# Reading a minibinder's interface with an SH3 domain

The target is a variant SH3 domain-containing protein from Xanthomonadales: MMARLLRDYRRTYADPVRFASGERVTLGARDGEWPQFIWATDAGGRSGWVHERYLDTTTGTTASAVRDYSALELDANAGERVRLIEEAGGWYWVENECGAQGWLPARDLSMEQERGDA

The starting binder has 74 residues: RELSPEERERRIRRMTERIARDLRRQAGLEFSEEDIEELVRIIREKFPHLHDHEEPSPEFNAIANVARAFIRAR

This is the structural model for those sequences.
Amino acid sequence: MMARLLRDYRRTYADPVRFASGERVTLGARDGEWPQFIWATDAGGRSGWVHERYLDTTTGTTASAVRDYSALELDANAGERVRLIEEAGGWYWVENECGAQGWLPARDLSMEQERGDA
Amino acid sequence: RELSPEERERRIRRMTERIARDLRRQAGLEFSEEDIEELVRIIREKFPHLHDHEEPSPEFNAIANVARAFIRAR
Repeated sequence: MMARLLRDYRRTYADPVRFASGERVTLGARDGEWPQFIWATDAGGRSGWVHERYLDTTTGTTASAVRDYSALELDANAGERVRLIEEAGGWYWVENECGAQGWLPARDLSMEQERGDA
Repeated sequence: RELSPEERERRIRRMTERIARDLRRQAGLEFSEEDIEELVRIIREKFPHLHDHEEPSPEFNAIANVARAFIRAR
């Protein structure tokens, strides 16, 4: 599915939490409002909220990642087209026409229907 | 419905204070009252369309990352 940016989006932090399947992460506390999310610190010292689905356990102080995860956001300009890959919590993991991937807020996207010409 | 300026400011402040509290608890980062005031200004400017969305999402991480970048630069 394709979408276009309604406005510019710029990331504010270049070094978000990210890890590959099999990596060990250090666990903090679960979010008080959304307990399926837990604070995690990856091997590079990068921290953030991670959904428990990416981890083999969330009851200890460490866990192994069961799949790849990245919190990277995508810089994008108004009018730019992106391919929607995955949705989570009001954001999309997308790919731009240059092949770069990252999260964009759904609020900044307008879904496009397939058309014969543009 | 569009939030009033006062409602929007209250929500930004609440979110900022929550994130600061979480970063203190989770990462040992301390935010003074002055830091909170400055963060509120930064977040207001960077997220002019802050959503009502309450689940911990990439947006929650994005706002927390602003707070971490602020402390790192201070």

The site is rich in aromatic side chains. The binder's first helix lies against target Asp31, Trp39 and Trp49, a loop crosses target Trp34 and Phe37, and the third helix reaches target Tyr13, Trp91 and Trp103. Every structure and outcome here comes from computational prediction, not measurement. All mutations are in the binder, and each variant is built on, and compared with, the best design so far.

## Glutamate in place of Ala27

Ala27, in the first helix, makes no lasting target contact. What does glutamate here do to affinity?

It raises predicted affinity greatly, and this becomes the best design so far. Glu27 hydrogen-bonds to target Trp39, whose ring NH suits an acceptor that alanine cannot supply. The binder also shifts, so that bond may be only part of the explanation.

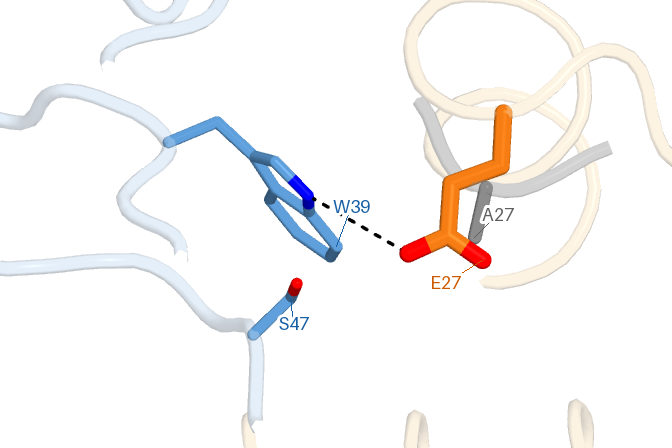
Glutamate in place of Ala27 near target Trp39 and Ser47, with the old side chain gray, the new one orange and target residues blue. In every panel, a dashed line is a polar contact in that particular model; only those that persist from model to model count as bonds in the text.

## Aspartate in place of Glu55

Glu55, in the loop, rests against target Trp34 and Phe37. Which way does aspartate move affinity?

Sharply downward, by prediction, and no reliable pose emerges. The charge is unchanged, so glutamate's extra methylene may be needed to reach the rings.

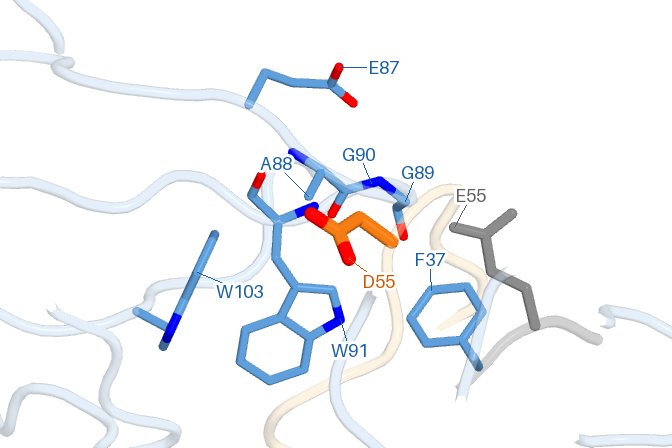
Aspartate in place of Glu55, overlaid on the earlier pose near target Phe37, Gly89 and Trp91.

## Lysine in place of Pro58

Pro58 opens the third helix against target Trp91 and Trp103. Does lysine impair binding?

Yes, predicted binding suffers badly. Lysine still touches both tryptophans, but a flexible chain probably replaces proline's compact, helix-starting ring poorly.

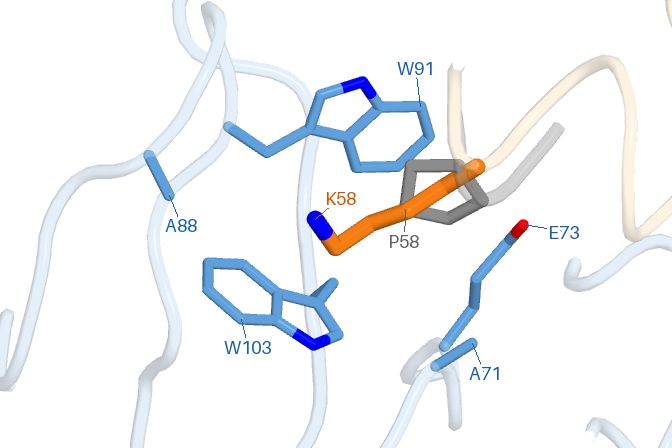
Lysine in place of Pro58 near target Glu73, Trp91 and Trp103.

## Threonine in place of Arg18, valine in place of Leu23

In the first helix, Arg18 forms a salt bridge with target Asp31, and Leu23 leans on target Trp39. Would this pair make a better binder?

No, a much worse one is predicted, with no dependable pose. Threonine lacks the charge and valine has less reach, so either could be responsible.

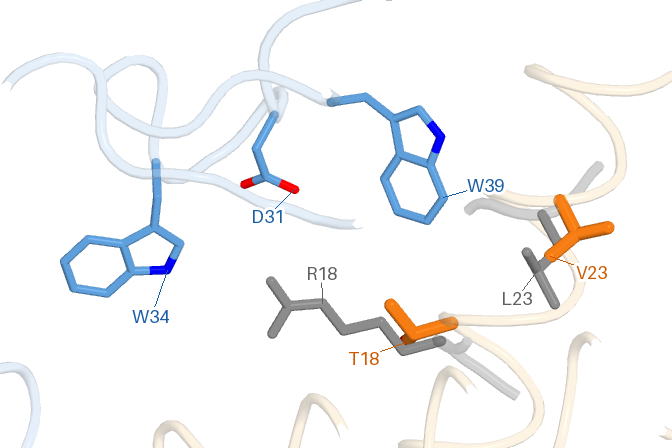
Threonine in place of Arg18 and valine in place of Leu23, overlaid on the earlier pose near target Asp31, Trp34 and Trp39.

## Glycine in place of His51

His51, in the loop, touches target Pro105 and Arg107, hydrogen-bonding to the latter. What is glycine's net effect?

A loss in predicted binding. Glycine only grazes Arg107, and although binder Glu59 now forms a salt bridge with that arginine, this apparently cannot replace the histidine.

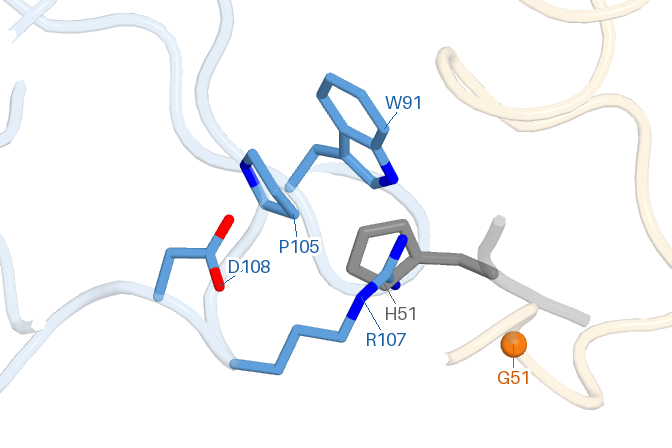
Glycine in place of His51 near target Pro105 and Arg107.

## Phenylalanine in place of Pro56

Pro56, in the loop, nestles among target Trp34, Phe37 and Trp49. Gain, loss or no change with phenylalanine?

A large predicted loss. The same three rings remain in contact, but hydrogen bonds from the first helix to target Trp39 and Trp49 disappear. The bulkier residue may unseat the binder.

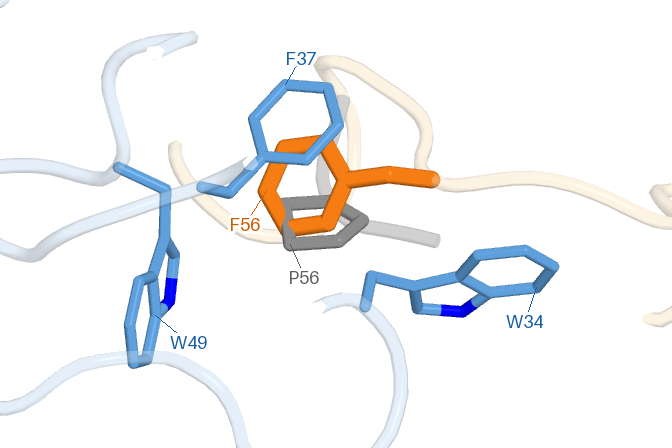
Phenylalanine in place of Pro56 among target Trp34, Phe37 and Trp49.

## Phenylalanine in place of Gln26, tyrosine in place of Pro58

Gln26, in the first helix, hydrogen-bonds to target Ala29's backbone and touches target Trp39. Pro58 meets target Trp91 and Trp103. What do two aromatic replacements do to affinity?

They lower predicted affinity greatly, leaving the pose uncertain. Phenylalanine cannot make glutamine's bond and tyrosine may crowd the tryptophans, but their effects cannot be separated.

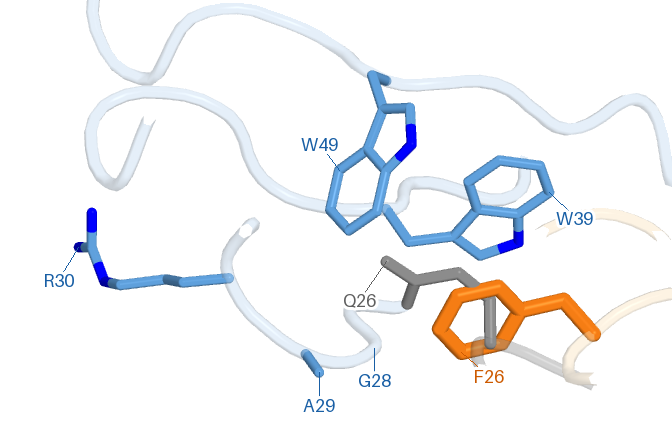
Phenylalanine in place of Gln26 near target Ala29, Trp39 and Trp49.

## Serine in place of Ala62

Ala62, in the third helix, only brushes target Tyr13 and Glu73. In which direction does serine shift affinity?

Upward, by prediction, and Ser62 is carried forward. Its hydroxyl bonds to Glu73, while binder Pro58 gains contact with Glu73 and binder Ser57 with target Trp91. A small donor seems to satisfy the carboxylate without crowding it.

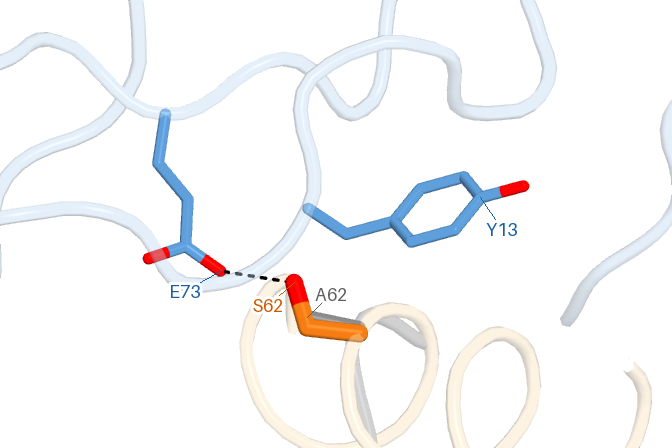
Serine in place of Ala62 near target Tyr13 and Glu73.

## Lysine in place of Pro58, with Ser62 present

Pro58 now touches target Glu73 as well as Trp91 and Trp103. Does lysine weaken binding in this setting?

Yes, severely, according to the prediction. It keeps the tryptophan contacts but loses Glu73, so a nearby opposite charge does not guarantee a salt bridge.

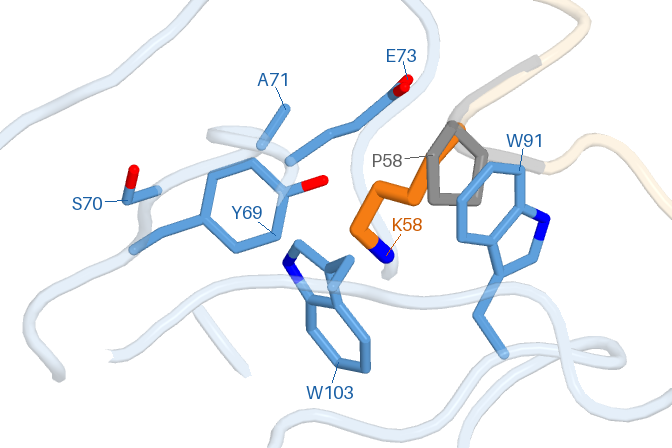
Lysine in place of Pro58 near target Ala71, Glu73, Trp91 and Trp103.

## Tryptophan in place of Arg18, valine in place of Glu55

Arg18 pairs with target Asp31, and Glu55 lies on target Trp34 and Phe37. Would these hydrophobic replacements give a better binder?

No, a far weaker one is expected. Trp18 touches target Asp31, Trp34 and Trp49 but forms no salt bridge, while Val55 leaves the rings for target Gly89. Either mutation could account for the drop.

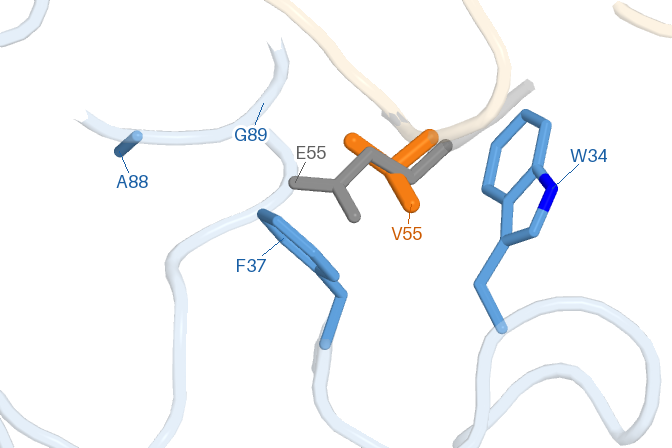
Valine in place of Glu55 near target Trp34, Phe37 and Gly89.

## Lysine in place of Ser62

Ser62 donates a hydrogen bond to target Glu73. What is the net effect of lysine?

A large loss in modelled binding, despite a salt bridge to Glu73 and bonds to the backbones of target Thr12 and Ala71. Binder Ser57, Pro58 and Asn65 each lose a contact, suggesting that the long chain disturbs the third helix's fit.

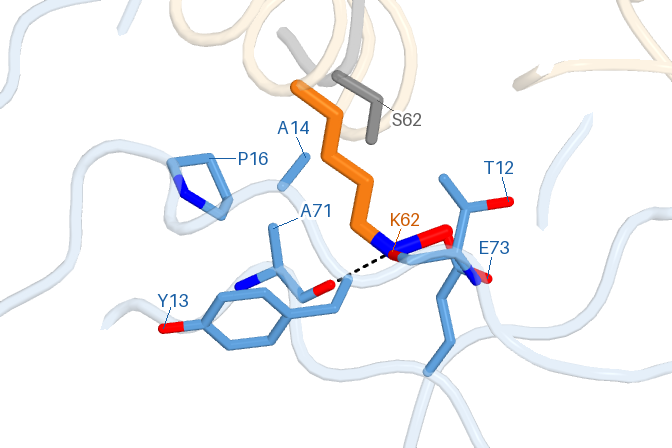
Lysine in place of Ser62 near target Thr12, Ala71 and Glu73.

## Tyrosine in place of Glu59

Glu59, early in the third helix, lies against target Trp91. Does tyrosine bring gain, loss or no change?

A heavy predicted loss. Tyrosine still meets Trp91, but binder Ser57 and Pro58 each lose a contact, and Glu27's hydrogen bond goes. The ring may be too bulky here.

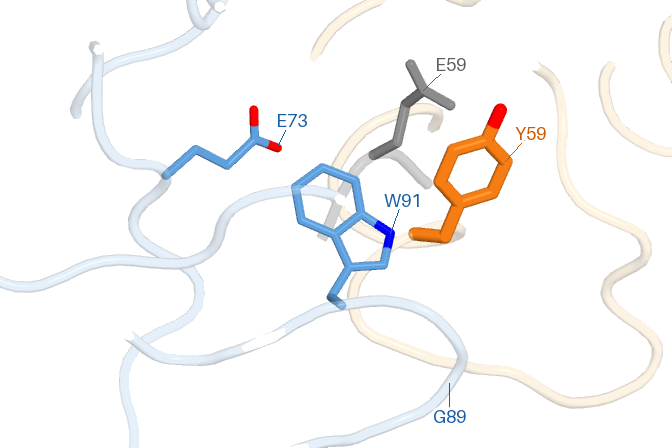
Tyrosine in place of Glu59 near target Glu73, Gly89 and Trp91.

## Proline in place of Phe60

Phe60, in the third helix, has no persistent target contact in this design. What does proline do to affinity?

It lowers predicted affinity sharply. Pro60 touches target Trp34, Phe37 and Trp49, but the binder moves and its Gln26 lets go of target Ala29. Proline may distort the helix or remove internal support.

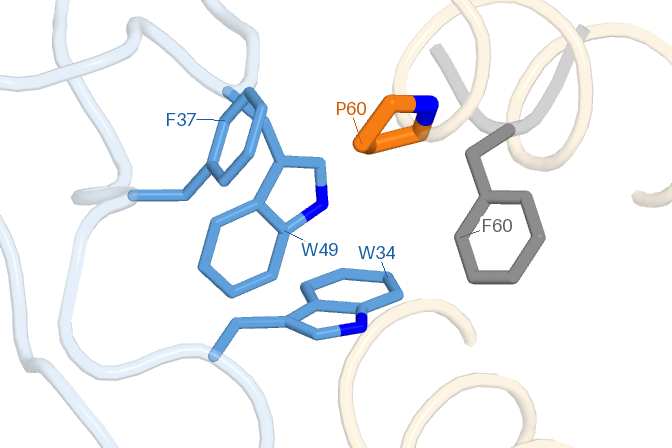
Proline in place of Phe60 near target Trp34, Phe37 and Trp49.

## Lysine in place of Pro58, valine in place of Ala64

Pro58 contacts target Glu73, Trp91 and Trp103, while Ala64, further along the helix, skims target Trp39. Which way does affinity go with both mutations?

Steeply down, by prediction. The pose changes, Val64 settles on Trp39, and Lys58 merely grazes target Ala88. Lysine alone already does great harm, so this says little about valine.

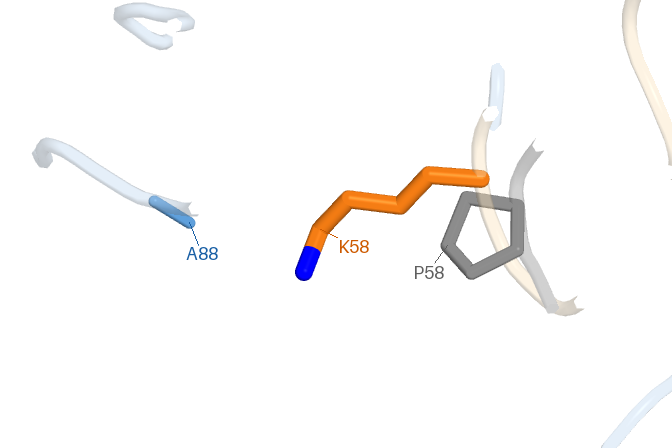
Lysine in place of Pro58 near target Ala88, with the old binder overlaid on the new pose.

## Glutamate in place of Arg68

Arg68, late in the third helix, makes only glancing contact with target Trp39 and Ser47. Does reversing its charge impair binding?

No, predicted binding is about the same, and the mutation is not kept. Glu68 finds no regular partner, suggesting that charge matters little here.

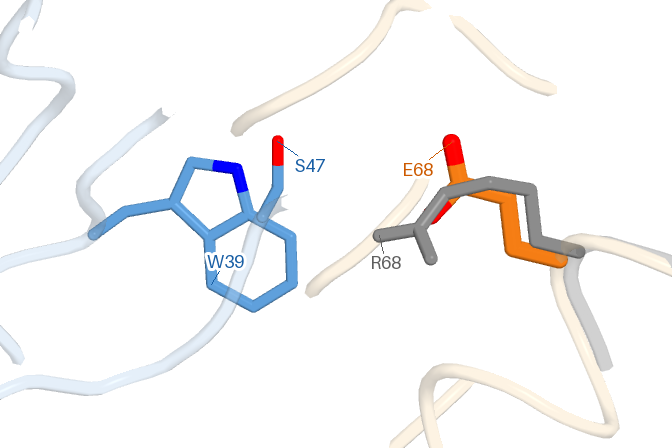
Glutamate in place of Arg68 near target Trp39 and Ser47.

## Valine in place of Ala64, methionine in place of Arg68

Ala64 and Arg68 both sit at the fringe of target Trp39, with Arg68 also near target Ser47. Would this pair give a better binder?

Yes, a better one is predicted, and both mutations are carried forward. Val64 and Met68 press against Trp39, Met68 reaches Ser47, and binder Phe60 meets target Trp49. Nonpolar cover for Trp39 probably helps, though neither mutation earns the credit alone.

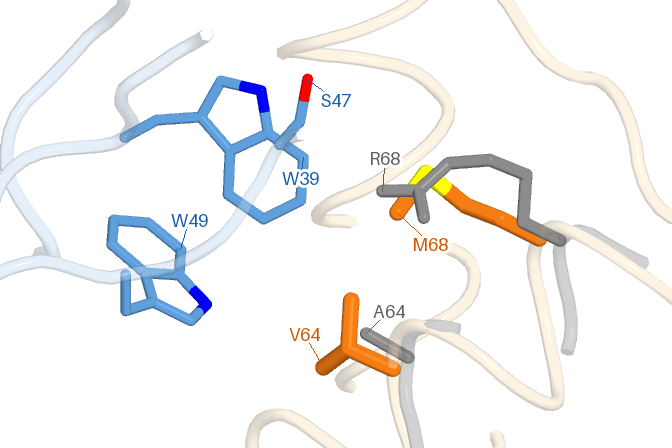
Valine in place of Ala64 and methionine in place of Arg68 near target Trp39, Ser47 and Trp49.

## Tyrosine in place of Glu27 and of Phe47

Glu27 touches and hydrogen-bonds to target Trp39, and the binder's loop residue Phe47 rests on target Thr12. What is the net effect of two tyrosines?

A loss in predicted binding. Tyr27 bonds to target Trp39 and Ser47, and Tyr47 retains the Thr12 contact. However, binder Ser62 loses its bond to target Glu73 and Met68 leaves Ser47, which may outweigh the additions. Neither tyrosine can be singled out.

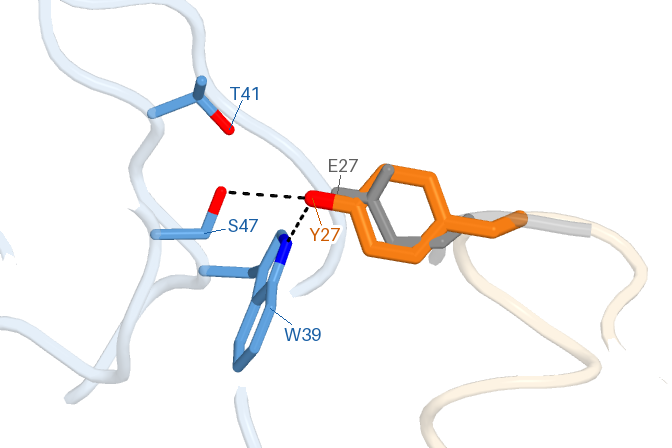
Tyrosine in place of Glu27 near target Trp39, Thr41 and Ser47.

## Phenylalanine in place of Leu50, leucine in place of Met68

Leu50, in the loop, scarcely reaches target Arg107, while Met68 covers target Trp39 and Ser47. Gain, loss or no change?

Essentially no predicted change, so neither mutation is kept. Phe50 makes no sustained contact, and Leu68 holds Trp39 but not Ser47. Leucine may cover the ring adequately, unless the two mutations offset each other.

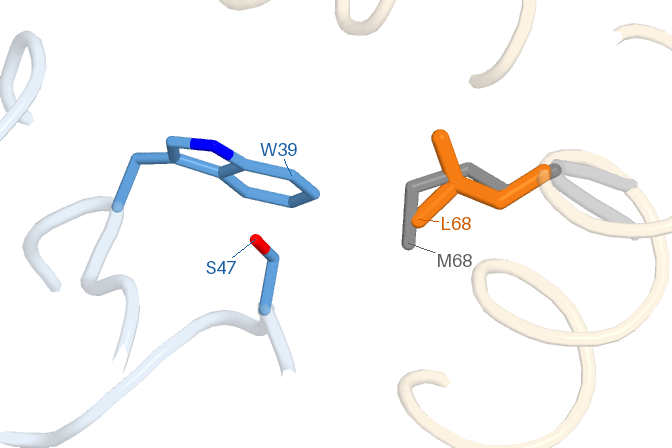
Leucine in place of Met68 near target Trp39 and Ser47.

## What this target wants

The best design overall carries Glu27, Ser62, Val64 and Met68. It is predicted to bind far better than the start, with a confidently modelled interface: RELSPEERERRIRRMTERIARDLRRQEGLEFSEEDIEELVRIIREKFPHLHDHEEPSPEFNSIVNVAMAFIRAR

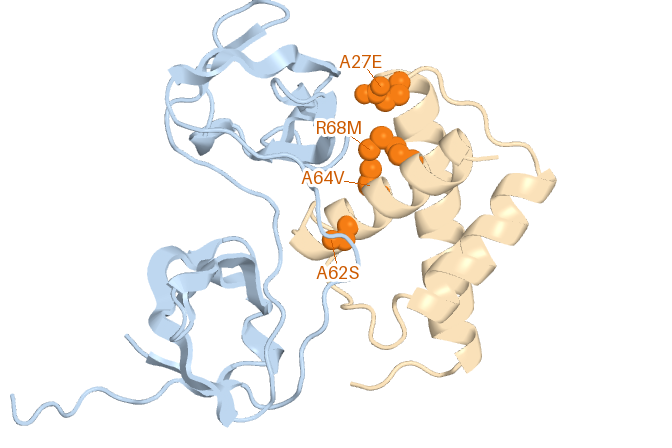
The final complex, with the target pale blue, the binder pale orange and side chains that differ from the start as orange spheres.

The predictions favor surrounding target Trp39 with a glutamate acceptor at binder position 27 and moderately sized nonpolar side chains at 64 and 68, the latter two supported as a pair. Target Glu73 is best met by a small hydrogen-bond donor at 62.

Along the binder's loop and the start of its third helix, they favor keeping His51 against target Arg107, Glu55 and Pro56 against target Trp34 and Phe37, and Pro58 and Glu59 against target Trp91. Binder Arg18, Leu23 and Gln26 also seem worth keeping, although they are only changed in combinations.

They argue against shortening position 55, placing large rings at 56 or 59, lysine at 58 or 62, and proline at 60. On this aromatic surface, modest additions that preserve neighboring contacts fare better than bulky ones that disrupt them.